The target is putative thioredoxin-5 from Dictyostelium, possibly a single domain of it: MYKEPKNESEYEAELKNAPVAVVYLTATWCGPCRAIAPVFTNISNAPENSKITFFKVDVDALKKLPVCESLQGVPTFIAYRNGEEQERFSGANKVALENMVKKLL

The starting antibody Fv, with its heavy and light chains each numbered sequentially, is: VH: EVQLQQSGTVLARPGTSVKMSCKASGYDLTKFHHHWVKQRPGQGLEWIGSIFPAQGKTNYKQKFKGKAKLTAVTSASTAYMEVNSLTNEDSAVYYCTRMVFRDDRDYWGQGTLVTVSA VL: DIQMTQTTSSLSASLGDRVTIGCRASQDILGAVNWYQQKPDGAVRLLIYYALNLASGVPSRFSGSGSGTHFSLTISNLEQEDIGTYFCHQFLDDVHTFGSGTKLEIK

This is the structural model for those sequences.
């Protein structure tokens, strides 16, 4: 399951408390986002990934986050350990997302 | 103010290499992909490749693999492209760009003219 | 690599006209396409992002449409400043492709 914070303060607090996290940055107008969304949802629901906190962030809804202000595109996926960014990639790349999740396990 | 300032015109001979620069100001170079685009006289835009300096990750169009090399020096806020084994087909204007989505404006350098002649 | 085809290389129209420029992808690109304008002086400007969305500061007479493999840029009420060359650009994956461009001239 993924979390969908309602505002910037909630997101920042929940990310800080997550030992391991994957953040999916998306937008409603993004075709590639619609294509990868089922893959992200399935990965977030898989029992083997239960130690990872998954976030879905709409870049227009949380537009004041520093991470949303500096993006060059969606979808973007960011891996965190203890609030520290480990890696990121952009684009609807299933293999890249699967590999990112495996590295965090 | 975001700016991309590219290096000046190059006159080169066939078989040599050229390394051109793209200096970024007004933002953190490491947080954005930078793309390089070729345009021959009277021709369209041709994507060469991109670099994400934070990860050192590069991607190239197949025809430019081994022909172009993208690097960045983050302490100098500068991206570079080297084109080797120059021929007349490499005579072009080369743009660097920070392509962005939605309300953010794309930023394009002014271009670097490379002329290859014997 | 994904190919982007613009079959019309040049187009001539009158002030106030409605023009449509087409672009075809060699495979489904899921709307991962932008439209760019290059002015005669070489300056390049983003017009439409993700197939359908007007970029900030671009006049509302520009619009994008299409899905799958077929995409279009429409300019309504053509103005003198719209002279230039229009490119589609796909970014579905890490390797990008521009269309060959459509040059727009005013009669």
């Amino acid at each position: 399951m993924y979390k969908e914070p309602k505002n910037e303060s909630e997101y920042e607090a929940e990310l800080k408390n997550a030992p391991v996290a994957v953040v999916y940055l998306t937008a409603t107008w993004c075709g590639p986002c619609r294509a990868i969304a089922p893959v992200f949802t399935n990965i977030s629901n898989a029992p083997e990934n239960s130690k990872i906190t998954f976030f879905k962030v709409d870049v227009d809804a949380l537009k004041k986050l520093p991470v949303c202000e500096s993006l060059q595109g969606v979808p973007t996926f960011i891996a965190y350990r203890n609030g520290e960014e480990q890696e990121r990639f952009s684009g609807a790349n299933k293999v890249a997302l699967e590999n990112m999740v495996k590295k965090l396990l | 103010e975001v700016q991309l300032q590219q290096s000046g015109t190059v006159l080169a001979r066939p078989g040599t290499s050229v390394k051109m620069s793209c200096k970024a100001s007004g933002y953190d170079l490491t947080k954005f992909h930078h793309h390089w685009v070729k345009q021959r006289p009277g021709q369209g835009l041709e994507w060469i490749g991109s670099i994400f300096p934070a990860q050192g990750k590069t991607n190239y169009k197949q025809k430019f693999k081994g022909k172009a090399k993208l690097t960045a020096v983050t302490s100098a806020s500068t991206a570079y492209m080297e084109v080797n084994s120059l021929t007349n087909e490499d005579s072009a204007v080369y743009y660097c760009t920070r392509m962005v989505f939605r309300d953010d404006r794309d930023y394009w350098g002014q271009g670097t003219l490379v002329t290859v002649s014997a | 690599d994904i190919q982007m085809t613009q079959t019309t290389s040049s187009l001539s129209a009158s002030l106030g006209d409605r023009v449509t420029i087409g672009c075809r992808a060699s495979q489904d690109i899921l709307g991962a396409v932008n439209w760019y304008q290059q002015k005669p002086d070489g300056a390049v400007r983003l017009l439409i992002y993700y197939a359908l969305n007007l970029a900030s500061g671009v006049p509302s007479r520009f619009s994008g449409s299409g899905s799958g493999t077929h995409f279009s840029l429409t300019i309504s009420n053509l103005e003198q400043e719209d002279i230039g060359t229009y490119f589609c650009h796909q970014f579905l994956d890490d390797v990008h492709t521009f269309g060959s461009g459509t040059k727009l001239e005013i009669k």

All structures and binding effects here come from computation, not measurement.

Is the light Y50→E variant predicted to be the better binder? No, it is predicted to be far worse. In CDR-L2, the tyrosine lies against target W29, C30, P32 and V74 and hydrogen-bonds to the V74 backbone. With glutamate, the complex cannot be modelled reliably. A charged side chain is probably a poor replacement for a ring on this largely nonpolar patch.

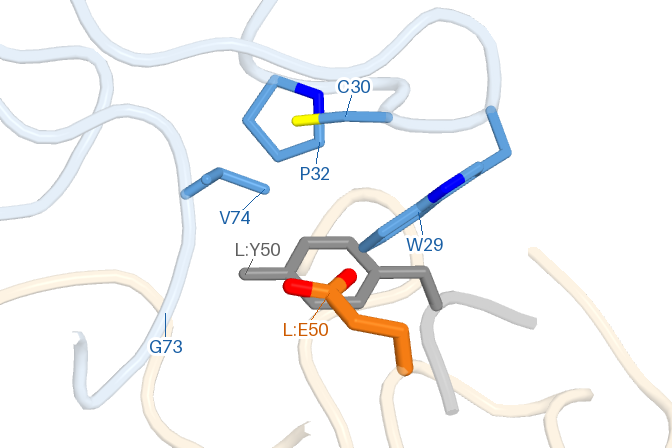
Light Y50→E near target W29, C30, P32 and V74, with the old side chain in gray, the new one in orange and target residues in blue. These views use one predicted model apiece and draw its polar contacts as dashes; the text goes by what most predictions agree on, which may be fewer bonds.

Might light L30→G weaken the predicted binding? Yes, greatly. This CDR-L1 leucine rests against P32 and A35 on a target helix, and the glycine variant finds no dependable binding position. Removing the side chain likely costs a hydrophobic contact and may also loosen the loop.

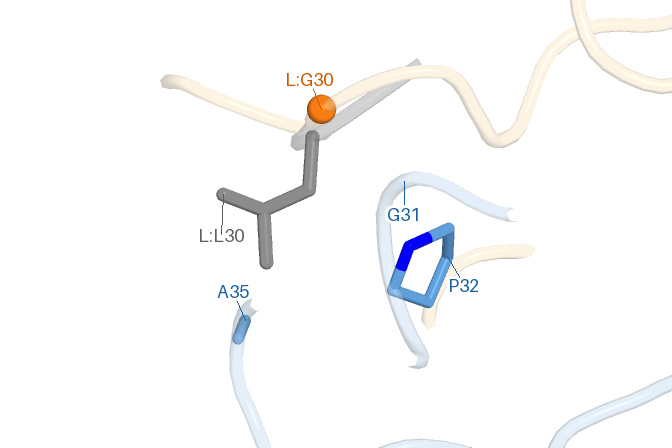
Light L30→G, overlaid on the parent's pose, near target G31, P32 and A35.

Does heavy F52→Y improve predicted binding to the target? Yes. The CDR-H2 ring stays against R88 on a target strand, and the tyrosine adds hydrogen bonds to target E85 and R88. Nearby, heavy H35 gains a hydrogen bond to target Q72, while heavy H33 loses its backbone bond to that residue. The hydroxyl may suit these charged neighbours, though the rearrangement could also contribute. This candidate becomes the parent sequence.

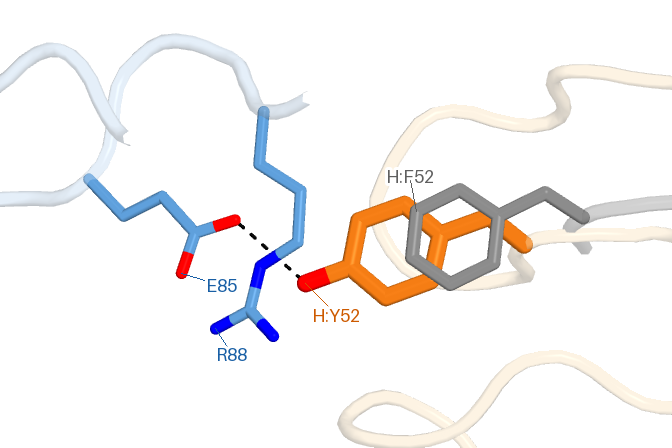
Heavy F52→Y beside target E85 and R88.

Is heavy R102→N expected to harm or help the complex? It is predicted to be very harmful. The CDR-H3 arginine lies along target W29 and forms a salt bridge with target D60. Asparagine is shorter and uncharged, so it probably cannot fill either role, and no convincing complex emerges.

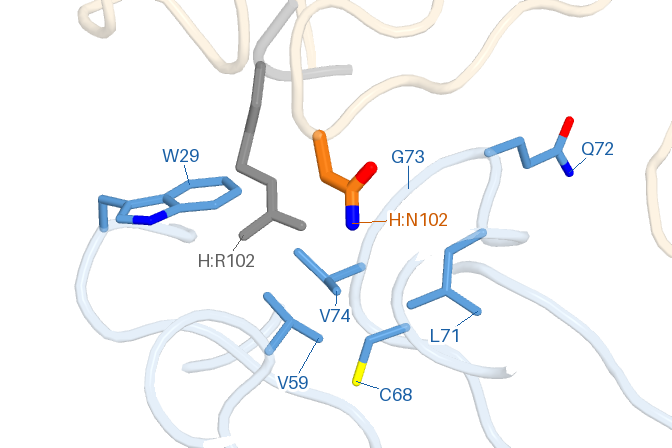
Heavy R102→N, overlaid on the parent's pose, with target residues including W29, V59 and Q72.

Is the heavy M99→D variant predicted to bind better? No, much worse. The CDR-H3 methionine only grazes target Q72. Aspartate makes fuller contact with it, but the hydrogen bond from heavy H35 to Q72 disappears. A negative charge in this nonpolar position may disturb the polar contacts around Q72, so a closer contact need not be a useful one.

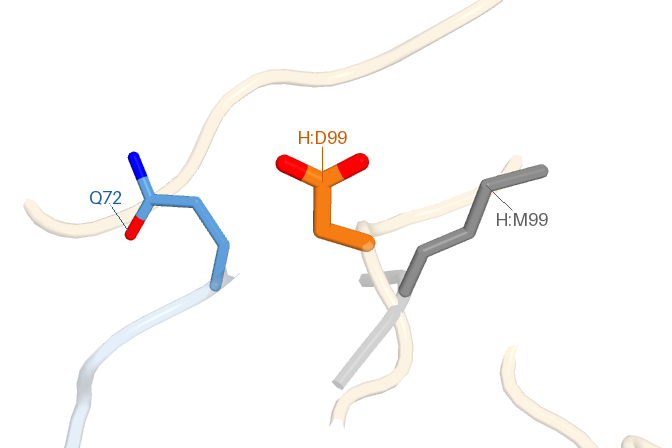
Heavy M99→D beside target Q72.

Would heavy F101→S make this a weaker binder in the model? Yes, a weaker one. The CDR-H3 phenylalanine nestles among target loop residues W29, L71, Q72 and G73. Serine offers just a backbone-to-backbone hydrogen bond with Q72, while heavy R102 picks up a bond to the target C68 backbone. These polar gains apparently do not repay the loss of the ring.

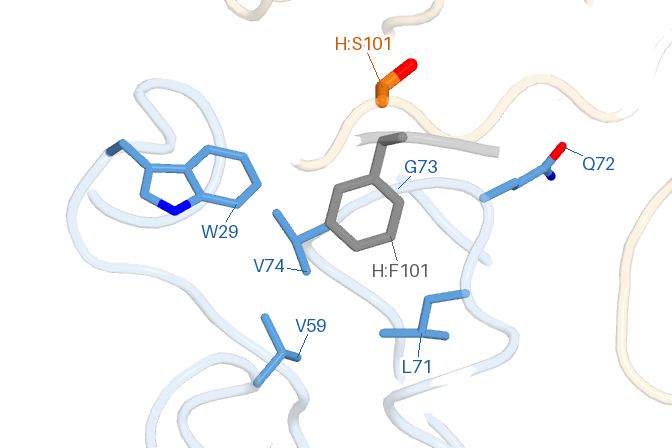
Heavy F101→S among target W29, L71, Q72 and G73.

Does heavy F101→Y improve the computed binding? No, it is roughly neutral. Tyrosine keeps the contacts with target W29, L71 and G73, though not with Q72. The ring seems to be what this site needs, and the hydroxyl brings no evident benefit. The parent sequence keeps its phenylalanine.

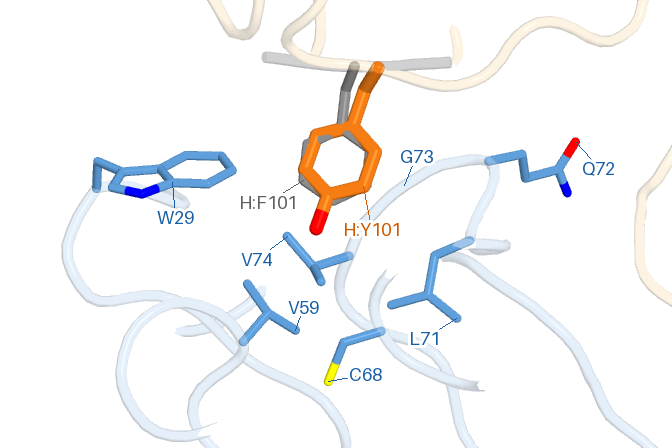
Heavy F101→Y among target W29, L71, Q72 and G73.

Is heavy F101→E harmful or helpful in the predicted complex? Severely harmful. The ring that meets target W29, L71, Q72 and G73 is gone, and the antibody can no longer be placed with confidence. Putting a carboxylate in these mostly nonpolar surroundings probably adds the cost of stripping water from a charge.

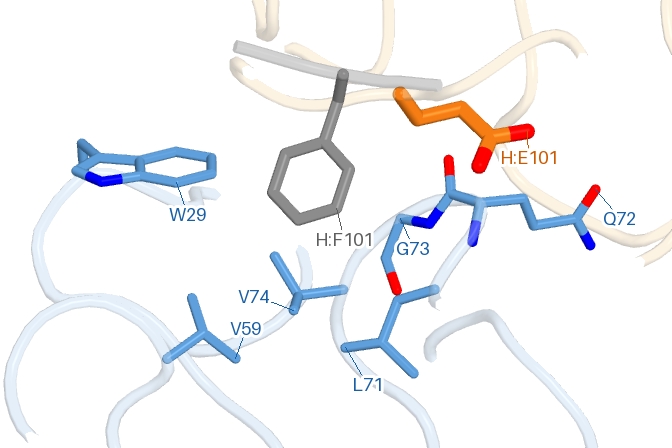
Heavy F101→E, overlaid on the parent's pose, near target W29, L71, Q72 and G73.

Is the heavy F101→Q variant predicted to be the stronger binder? No, it is predicted to be worse. Like serine, glutamine trades the ring's contacts for a backbone hydrogen bond with target Q72, and heavy R102 bonds to the target C68 backbone. R102 also loses its salt bridge to target D60, and heavy H35 its hydrogen bond to Q72. A longer polar side chain does not appear to replace an aromatic face.

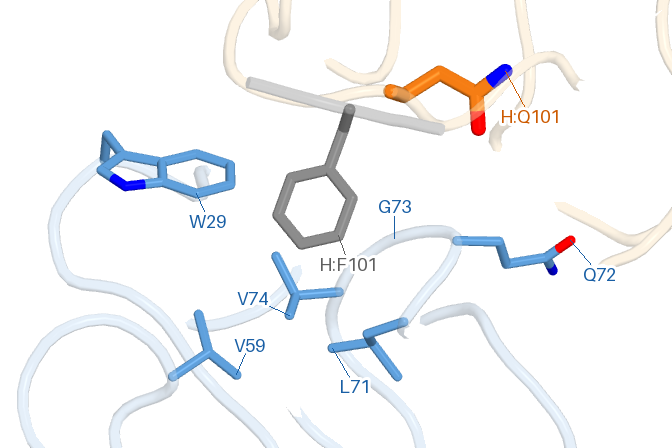
Heavy F101→Q among target W29, L71, Q72 and G73.

Could heavy Y52→P reduce the predicted affinity? Yes, sharply. Tyrosine engages target E85 and R88, whereas proline makes no lasting contact with the target. The effect reaches CDR-H3, where heavy F101 leaves target W29, L71 and G73. New backbone bonding from F101 to target Q72, and contacts from heavy R102 to target V59 and C68, do not compensate. Besides removing the aromatic ring, proline may distort CDR-H2.

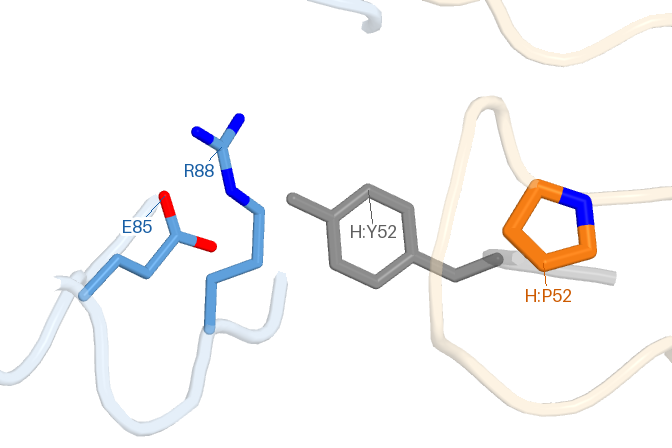
Heavy Y52→P near target E85 and R88.

Does light L30→S improve binding in the model? No, it makes it far worse. In the current parent sequence, the leucine leans on target P32, and with serine the placement of the antibody becomes uncertain. Together with the glycine result, this suggests that a small side chain cannot cover that part of the helix.

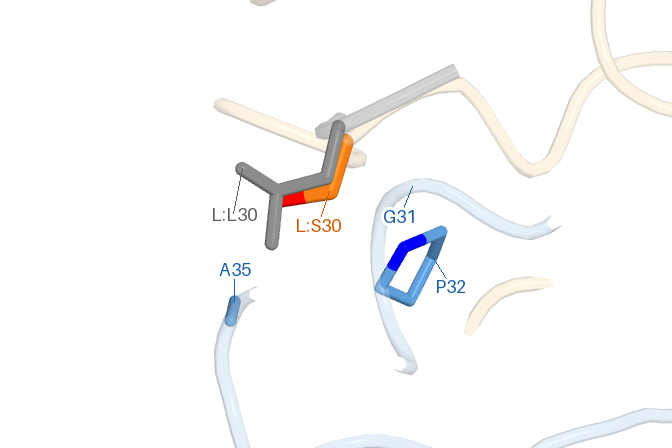
Light L30→S near target G31, P32 and A35.

Is light Y50→L predicted to harm or help the complex? It is predicted to do great harm, and the variant yields no trustworthy binding arrangement. Leucine is hydrophobic, but it lacks the flat ring that spans target W29, C30, P32 and V74, and it has no hydroxyl to offer the V74 backbone. The site seems to need more than nonpolar character, although the roles of ring and hydroxyl are not separated here.

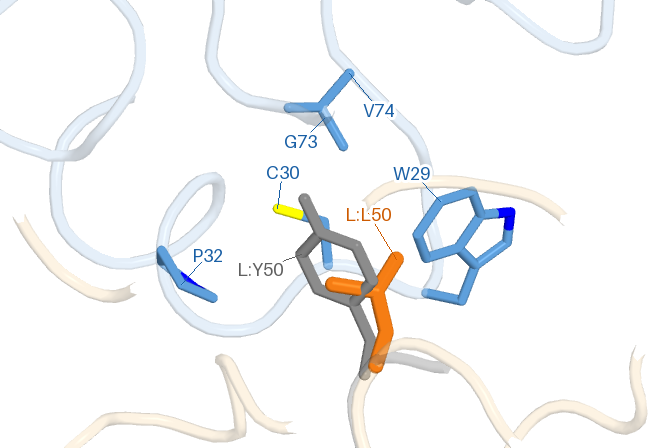
Light Y50→L, overlaid on the parent's pose, near target W29, C30, P32 and V74.

Is the heavy M99→L variant predicted to be the better binder? No, the two are predicted to be comparable. Leucine, like methionine, only brushes target Q72. Given the aspartate result, this position may need an uncharged, nonpolar occupant more than any particular contact with the target. Methionine stays in the parent sequence.

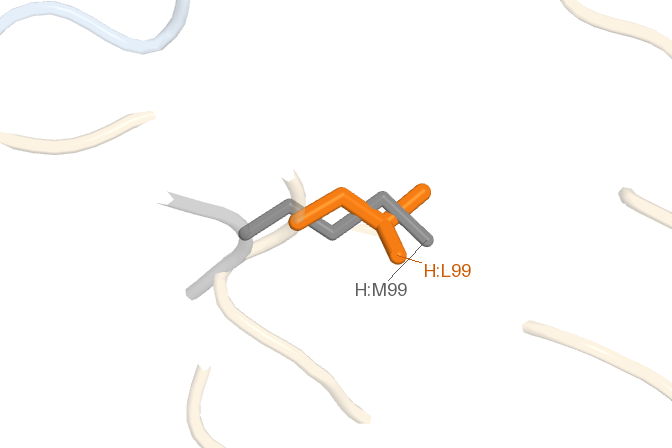
Heavy M99→L, with no target residue near enough to be drawn.

Might heavy Q55→L weaken the modelled binding? No, it is predicted to strengthen it. In the parent sequence, this CDR-H2 glutamine touches target E87, while leucine extends along E85, Q86 and E87. These strand residues are polar, but their side chains have hydrocarbon stems against which leucine can plausibly settle. The substitution is carried forward alongside heavy Y52.

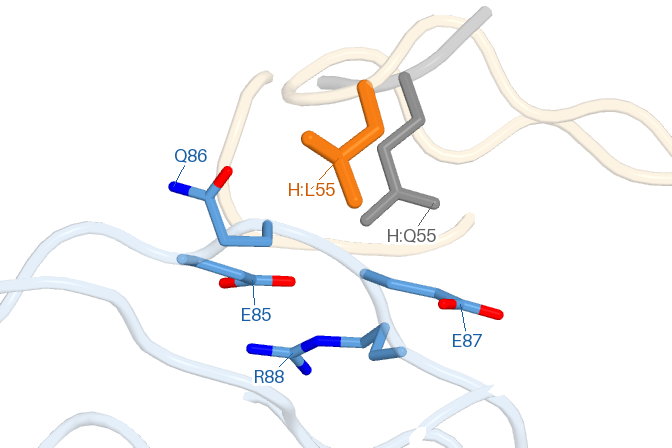
Heavy Q55→L along target E85, Q86, E87 and R88.

Does light L30→F improve predicted binding? No, it makes it worse. Phenylalanine meets target P32 and A35, just as leucine does in this parent sequence, so the contacts do not explain the drop. The bulkier, more rigid ring may simply fit the helix less well.

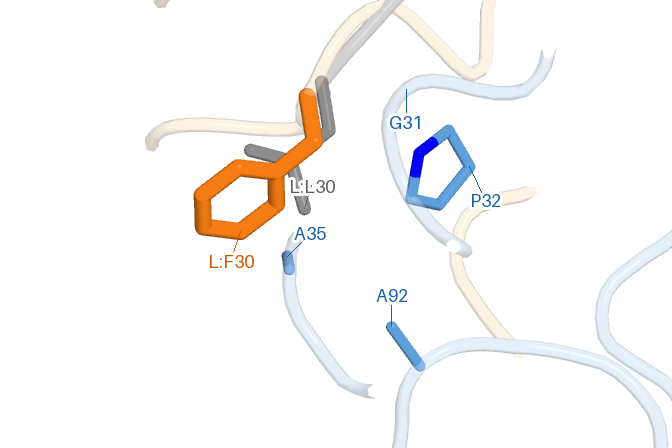
Light L30→F near target G31, P32, A35 and A92.

Is light F91→I expected to be harmful or helpful? Helpful, according to the prediction. The CDR-L3 phenylalanine has no persistent contact with the target, and isoleucine only just reaches target Q72. The larger changes occur elsewhere: heavy F32 meets target E69, heavy H33 hydrogen-bonds to target R88, and heavy H35 presses against Q72, while heavy K31 loses a backbone bond to target S70. The benefit is probably indirect, with the smaller side chain letting neighbouring loops settle differently. Light I91 joins the parent sequence.

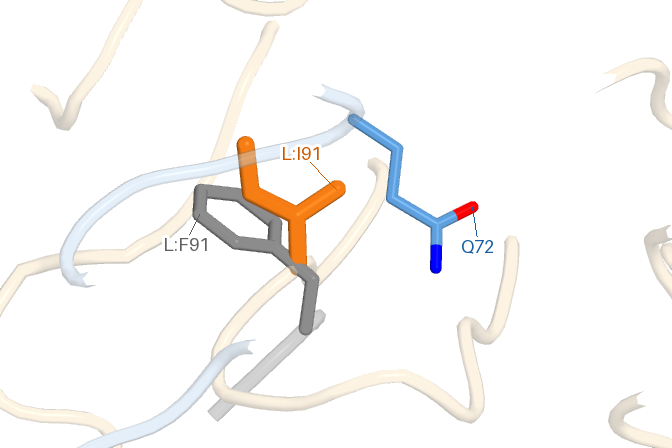
Light F91→I near target Q72.

Is the heavy Y52→F variant predicted to bind better? No, about equally well. Phenylalanine still lies against target E85 and R88 but cannot hydrogen-bond to them. Heavy K57 also exchanges its bond to the R88 backbone for a packing contact with that residue. The earlier advantage of tyrosine thus seems to depend on context: with heavy L55 and light I91 present, the ring alone appears sufficient. Tyrosine is retained.

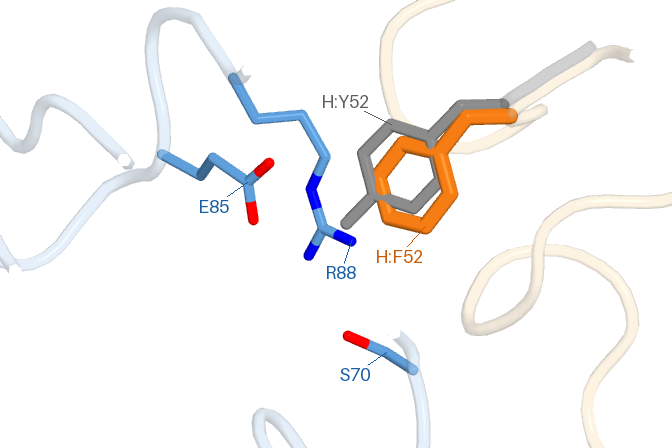
Heavy Y52→F near target S70, E85 and R88.

Would heavy H33→Y make for a weaker predicted binder? Not weaker, just equivalent. The CDR-H1 histidine contacts target L71 and Q72 and hydrogen-bonds to Q72 and R88. Tyrosine gives up those bonds but covers S70, L71, Q72 and R88. Light D94 and H96 gain contacts with Q72, and heavy K57 with R88, while heavy F32 leaves S70 and heavy F101 leaves target V59. Gains and losses seem to balance, and the parent sequence keeps histidine.

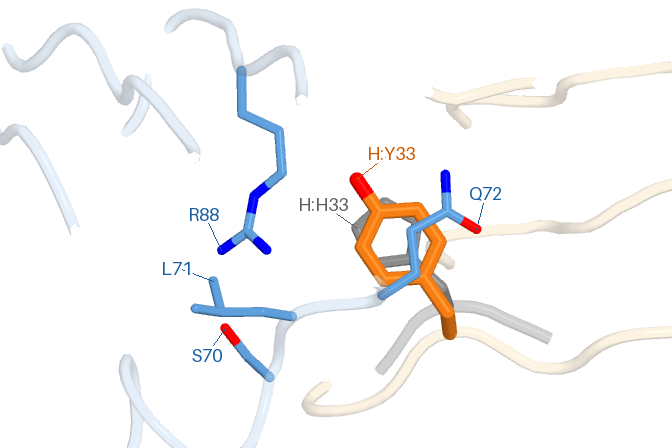
Heavy H33→Y among target S70, L71, Q72 and R88.

The best design overall carries heavy F52→Y + heavy Q55→L + light F91→I. It has a confidently modelled interface and is predicted to bind far better than the starting antibody.

Its sequence is: VH: EVQLQQSGTVLARPGTSVKMSCKASGYDLTKFHHHWVKQRPGQGLEWIGSIYPALGKTNYKQKFKGKAKLTAVTSASTAYMEVNSLTNEDSAVYYCTRMVFRDDRDYWGQGTLVTVSA VL: DIQMTQTTSSLSASLGDRVTIGCRASQDILGAVNWYQQKPDGAVRLLIYYALNLASGVPSRFSGSGSGTHFSLTISNLEQEDIGTYFCHQILDDVHTFGSGTKLEIK

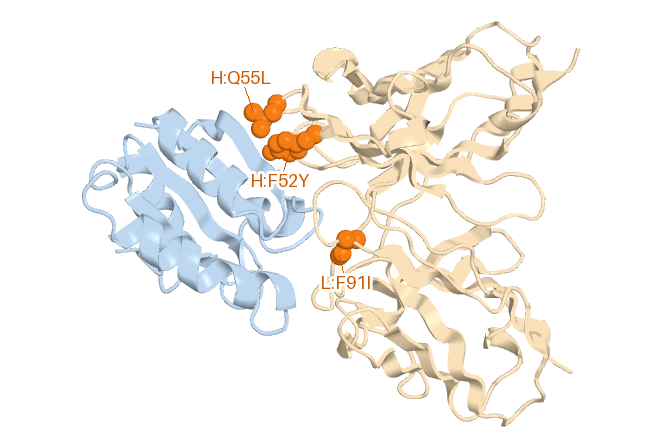
The final complex, with the target in pale blue, the antibody in pale orange and the side chains that differ from the start as orange spheres.

Against this target, the predictions favor aromatic cover for the surface around its W29. That means tyrosine at light 50, bonded to the target V74 backbone, and phenylalanine or tyrosine at heavy 101. They also favor arginine at heavy 102, whose length and charge suit target W29 and D60, and leucine at light 30 against target P32.

Along the target strand from E85 to R88, the preference is for an aromatic ring at heavy 52, with a hydroxyl that helps only in some settings, and leucine at heavy 55. Target Q72 is held in the final model by hydrogen bonds from heavy H33, H35 and S50 and light D94, although tyrosine serves about as well at heavy 33. Close by, isoleucine is favored over phenylalanine at light 91, and heavy 99 accepts methionine or leucine.

The predictions argue against acidic side chains at light 50, heavy 99 and heavy 101, and against giving up the ring at light 50, heavy 52 or heavy 101. They also disfavor asparagine at heavy 102, and either a very small side chain or a bulky ring at light 30.